# Side-chain replacements in a minibinder for a barley RNase H domain

An arginine projects from a helix at one edge of the binding site, offering a positive charge beside a stretch rich in valines. The site belongs to an RNase H type-1 domain-containing protein from barley (Hordeum vulgare subsp. vulgare), and the binder is a two-helix protein of 70 residues. All structures and binding effects described here are predicted by computation rather than measured.

Target sequence: MVPSHQGKLTANQKEEVQPKDRVQRWTKPPPGWTKLNIDGDYSEGNKTGGAGMILRDEEGQVIFSSCRYLRTCSSALEAELMACLEGISIARVWSELPMIVELDCSCAVQMIVEEGIDRSPHATLVMQLKQALGEIGEHVISHVVRSRNALADALARLGRINHRTAVWLRGIPEEVDTLCKEDSVG

Starting binder: MSDLEEDLEDDQENFERYKKQYERLEKELEEAEKSGDEEKVKKVKKKLKKTKSKMDVFRFEIRQDKKELQ

This is the structural model for those sequences.
């Protein structure tokens, strides 16, 4: 793993953010595209996970958001891959637009975009993912830093911590409303 | 390296990956045209269009990353 700079910004953007220390945030997709942000959450202690998923259009408007409780999950990587598969499956029902699938797990991105047969313990899940991607329209898979994936992370934690599975059409749960508004500014 | 610089590098790497894929497909198209395999020509042209779209997405993302770095 390549170490990142300690450019982590923890300040609230409203009153305390200095212009030079801006919080890095989600960016809107190009015109005609959507962005599907995906994150998995994992608890080693009880082997459970959560999935967070949100699809937004070129203006940053929510097409759907979702969280899911993963009763059994063996790793953070598995949570991420499961979240990605479910997010793509939901997105294909509710949008026909091209999509950029954003994940903050470089290992998951690499497994999804690599050609050939995956021989890892996750091979079946990766195969299902690649098949699901082949069934949707135009798409790209992209890695983003965690600070640009905060809303999906919050949804994944909501799913795991609150044991909650839900889909919101054209909406988001109240718990993540502030993060969604912050993303929309950019 | 900052997170934004890391994203820029990732976007540039993705752009280069699809650019190389596009170049391979151009060669494949040339071979298909020489062979007269009309079904192969159609298939490769469709892949070229999709690969071009991916390059354009990452070109846009690179532009956005550079704007944020300023």

The arginine is target R148, and it initially forms salt bridges with binder D7 in the first helix and D65 in the second. Along the second helix, binder V57 rests on target W33 and I100, binder K54 lies against target V140, and binder E61 pairs with target K35. Each variant is built on, and compared with, the running best, which at first is the starting binder.

## F60I

According to the prediction, F60I makes the binder worse at holding the target. The original phenylalanine, in the second helix, lies against P30 in a target loop. The variant cannot be placed reliably, but a branched isoleucine plausibly covers proline less well than a flat ring does.

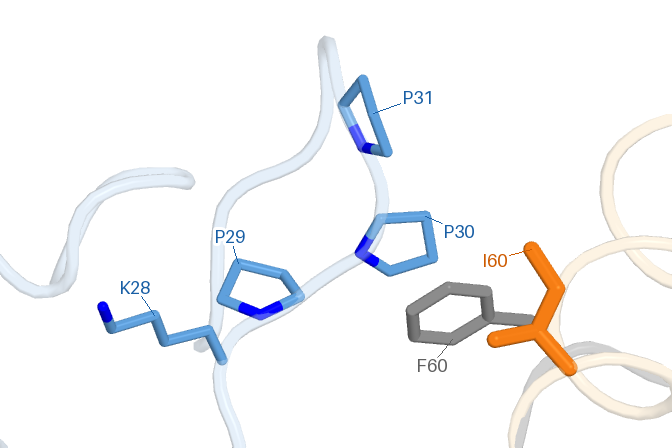
Binder F60I beside target K28, P29, P30 and P31, with the old side chain gray, the new one orange and target residues blue. Dashes in these pictures mark polar contacts in a single prediction; a bond that most other predictions lack is treated as absent in the text.

## F60L

With F60L, the predicted outcome is a decline in binding, again without a dependable pose. Leucine suits a helix better than isoleucine, so the shared result suggests that target P30 prefers an aromatic face to aliphatic bulk. F60 stays.

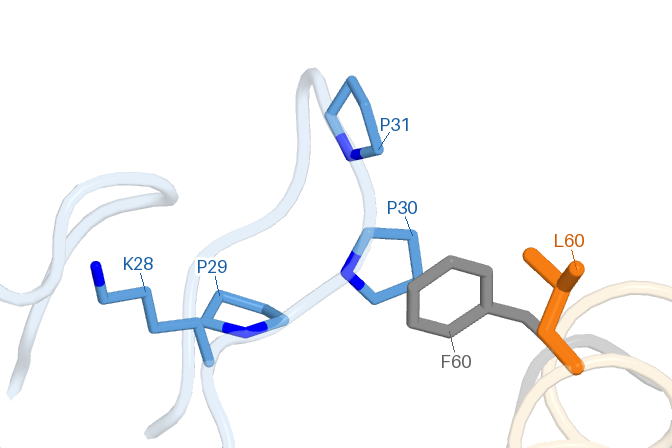
Binder F60L near target K28, P29, P30 and P31.

## D10N

Against the running best, D10N is predicted to bind more weakly. Binder D10, in the first helix, hydrogen-bonds to H143 on a target strand. Asparagine keeps the shape but removes the charge, which may weaken that bond, although the variant's position is too uncertain to confirm this.

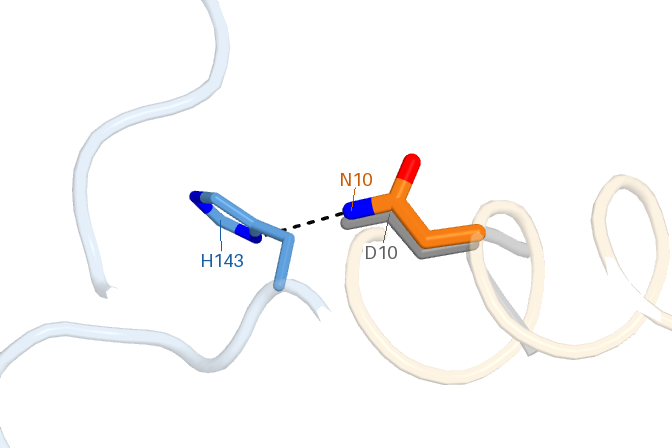
Binder D10N with target H143.

## D3E and F58A

Modelling D3E and F58A together gives impaired binding. Binder D3 originally touches target V145, while F58, in the second helix, covers target V140 and S142. Alanine would leave much of that strand surface bare, but with paired replacements and no reliable pose, this variant alone cannot assign the blame.

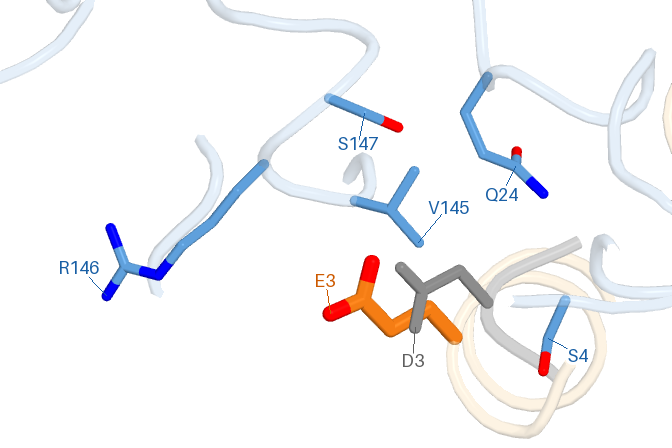
Binder D3E near target S4, Q24, V145, R146 and S147.

## D3E

For the binder carrying only D3E, predicted association is on par with the running best. The longer glutamate keeps the contact with target V145 and adds a hydrogen bond to S147, without evident benefit. D3 is retained, and F58A becomes the likelier cause of the preceding decline.

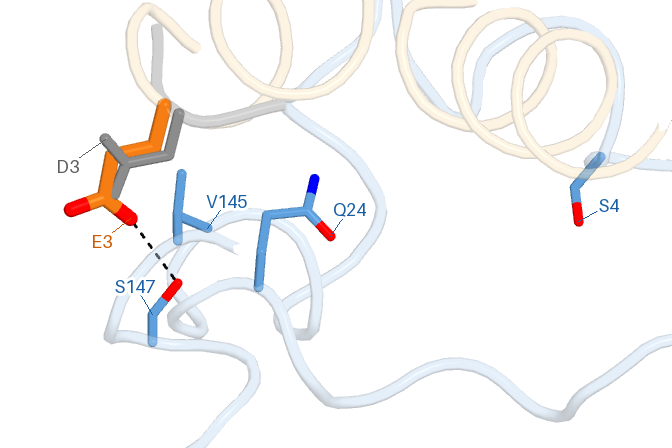
Binder D3E with target S4, Q24, V145 and S147.

## K46R

K46R brings essentially no change in predicted binding. The lysine, in the second helix, has no lasting contact with the target, and arginine preserves its charge. The variant's pose is uncertain, and it is not carried forward.

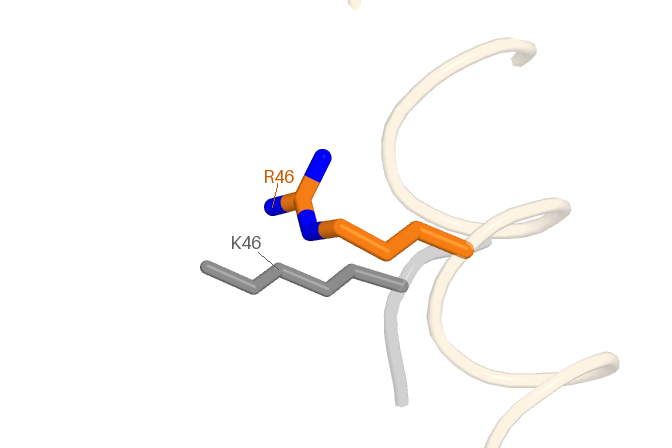
Binder K46R, with no target residue close enough to be drawn.

## D7Y and F60Y

The prediction is that D7Y and F60Y together make the binder better at holding the target. Binder D7 touched target V144 and V145, hydrogen-bonded to the V145 backbone and paired with R148. Y7 instead lies against V145 and R148 and hydrogen-bonds to S147. Y60 keeps an aromatic ring on target P30 and extends the contact to P31.

The binder also shifts. Its D11 takes up a salt bridge with target R148, and its D10 gains hydrogen bonds to the backbone of V144 and V145. Binder D3 leaves V145, and binder E61 escapes a like-charge approach to target E102. The gain cannot be divided between the tyrosines, and both enter the running best.

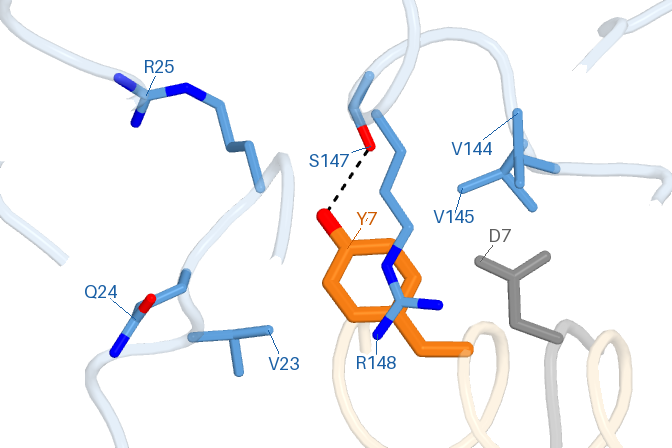
Binder D7Y among target V23, Q24, R25, V144, V145, S147 and R148.

## R17H

The replacement R17H leads to a steep decline in predicted binding. In the running best, this first-helix arginine lies across V109 and V113 of a target helix and hydrogen-bonds to Q110. No trustworthy pose emerges for histidine, which is probably too short to supply both the packing and the polar tip.

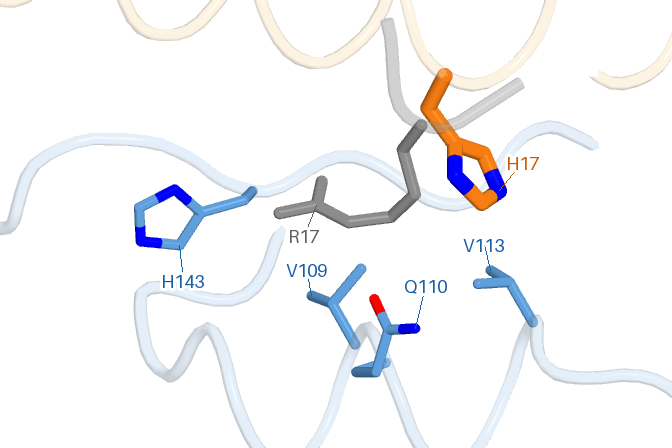
Binder R17H facing target V109, Q110, V113 and H143.

## F58Y

Compared with the running best, F58Y is predicted to bind far more weakly. Phenylalanine sits on target V140 and S142, and tyrosine adds only a hydroxyl. That group may crowd the strand or be buried without a partner, though the unresolved pose leaves this an inference.

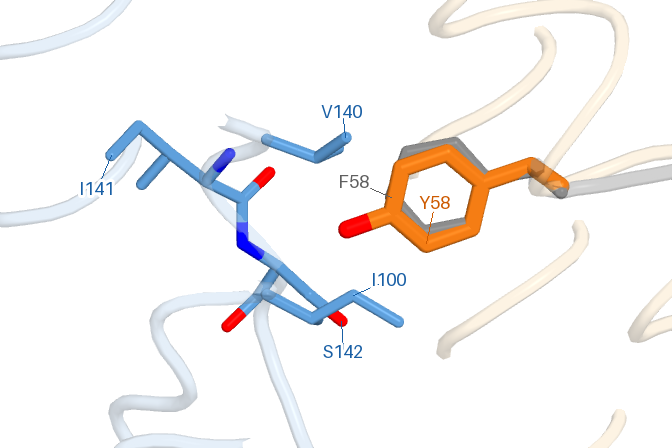
Binder F58Y, laid onto the earlier design's pose, with target I100, V140, I141 and S142.

## K49V

The computed result for K49V is improved binding. Neither lysine nor valine at this second-helix position touches the target consistently, and binder D10 loses its hydrogen bond to the target V144 backbone. The contacts therefore do not explain the gain. V49 joins the running best.

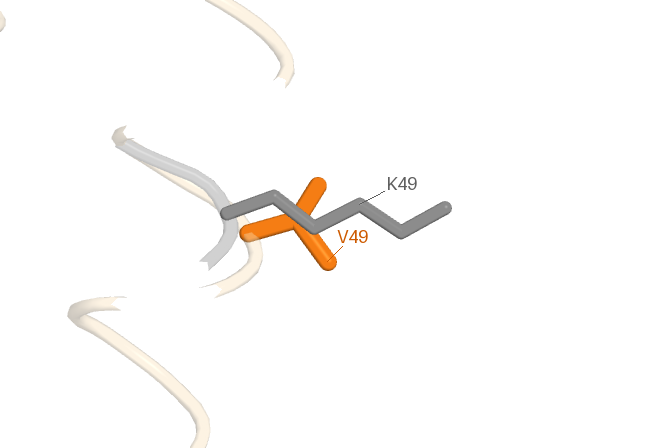
Binder K49V, with no target residue within drawing range.

## D10S

With D10S, predicted association is disfavored relative to the running best. Binder D10 now packs against target H143, V144 and V145, hydrogen-bonding to H143 and the V145 backbone. Serine manages only a hydrogen bond to the H143 backbone. Taken with D10N, this suggests that both the reach and the charge of aspartate matter.

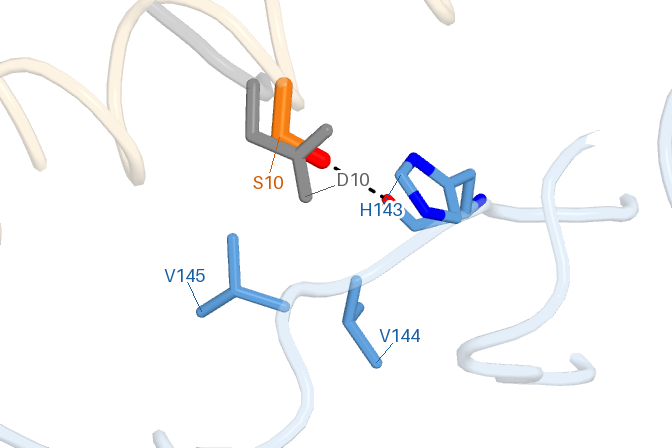
Binder D10S beside target H143, V144 and V145.

## F58H

F58H yields a much better binder in the prediction. Histidine touches the same target residues as phenylalanine, V140 and S142, while binder N14 loses a hydrogen bond to S142, so the contacts give no clear explanation. A compact, polar ring may suit this partly polar surface, covering more than alanine without the length of tyrosine. H58 is carried forward.

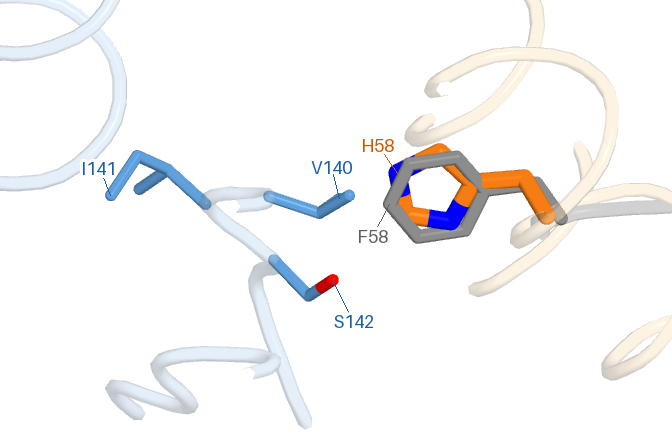
Binder F58H against target V140, I141 and S142.

## Y7Q

Y7Q is predicted to make the binder much worse at holding the target. Glutamine gives up the tyrosine's contacts with target R148 and S147, instead touching V144 and V145 and hydrogen-bonding to the backbone of H143 and V145.

The pose shifts, bringing binder D3 to target V145 and S147 and binder S53 against target E138. Binder D10, however, loses its packing on H143 and V144 and its bond to the V145 backbone. The new contacts apparently cannot offset losing the ring and disturbing D10.

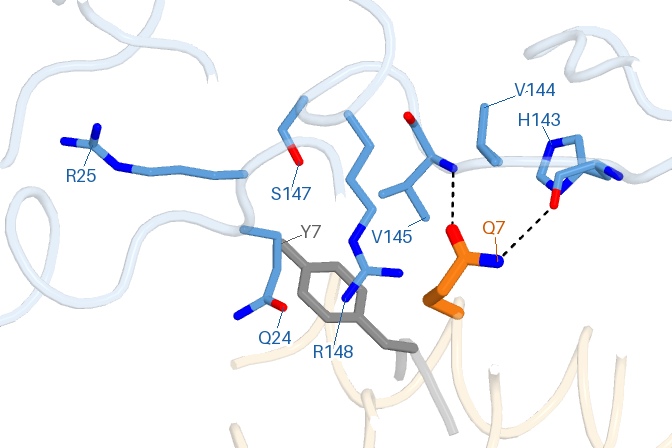
Binder Y7Q among target Q24, R25, H143, V144, V145, S147 and R148.

## Y7E

When Y7E is introduced, predicted binding falls sharply. Glutamate packs against target R148 and forms a salt bridge with it, but abandons V145 and S147. Binder D11 and D65 both lose their own bridges to R148, suggesting that the new acid merely competes with them. Added packing of binder Y18 on target V140, and binder Q21 on target E115, does not compensate.

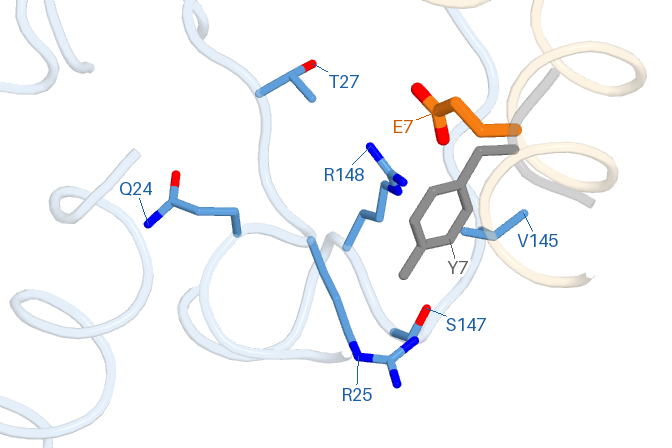
Binder Y7E near target Q24, R25, T27, V145, S147 and R148.

## M1F and Y7Q

Set against the running best, M1F with Y7Q is far weaker in predicted binding. Neither side chain at binder position 1 maintains target contact. Q7 again hydrogen-bonds to the backbone of target H143 and V145, and here touches R148 as well as V144 and V145. Binder D3 gains a bond to target S147, but binder D10 loses its hold on V144 and V145. Since Y7Q alone fares similarly, it probably accounts for the decline.

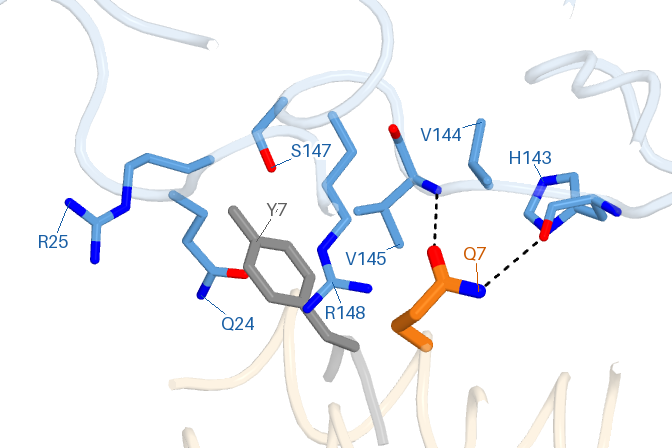
Binder Y7Q, from the paired variant, with target Q24, R25, H143, V144, V145, S147 and R148.

## The resulting complex

The best design overall carries D7Y, K49V, F58H and F60Y. It is predicted to bind far better than the starting binder, with a confidently modelled interface.

Final binder: MSDLEEYLEDDQENFERYKKQYERLEKELEEAEKSGDEEKVKKVKKKLVKTKSKMDVHRYEIRQDKKELQ

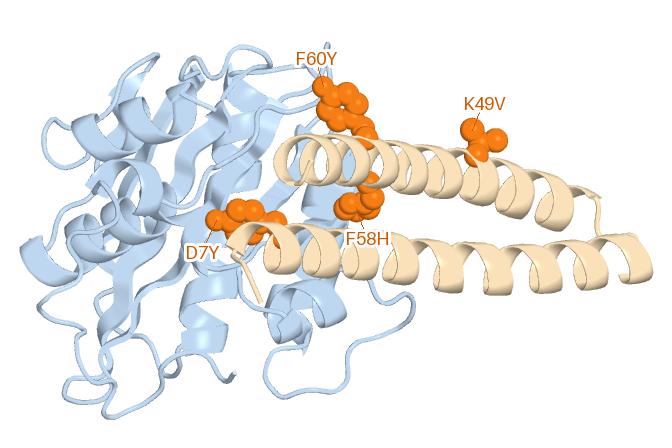
The whole final complex, with the target pale blue, the binder pale orange and side chains differing from the start as orange spheres.

## What the target asks of a binder

On the binder's first helix, the predictions favor tyrosine at position 7, packed against target V145 and R148, with acids at 11 and at second-helix position 65 pairing with that arginine. Position 10 favors aspartate beside target H143 and V145, and position 17 a long arginine across target V109 and V113.

On the second helix, they favor histidine at 58 over target V140 and S142, and an aromatic ring at 60 against the target's proline loop. Valine at 49 helps for reasons the contacts leave open. Binder V57, on the target's W33, I100 and V140, and binder E61, paired with target K35, also support the modelled interface, although neither is varied.

The replacements to avoid, on these predictions, are glutamine or glutamate at 7, asparagine or serine at 10, histidine at 17, tyrosine and probably alanine at 58, and leucine or isoleucine at 60. A new hydrogen bond or salt bridge is not enough in itself, particularly when it displaces the contacts of neighboring residues.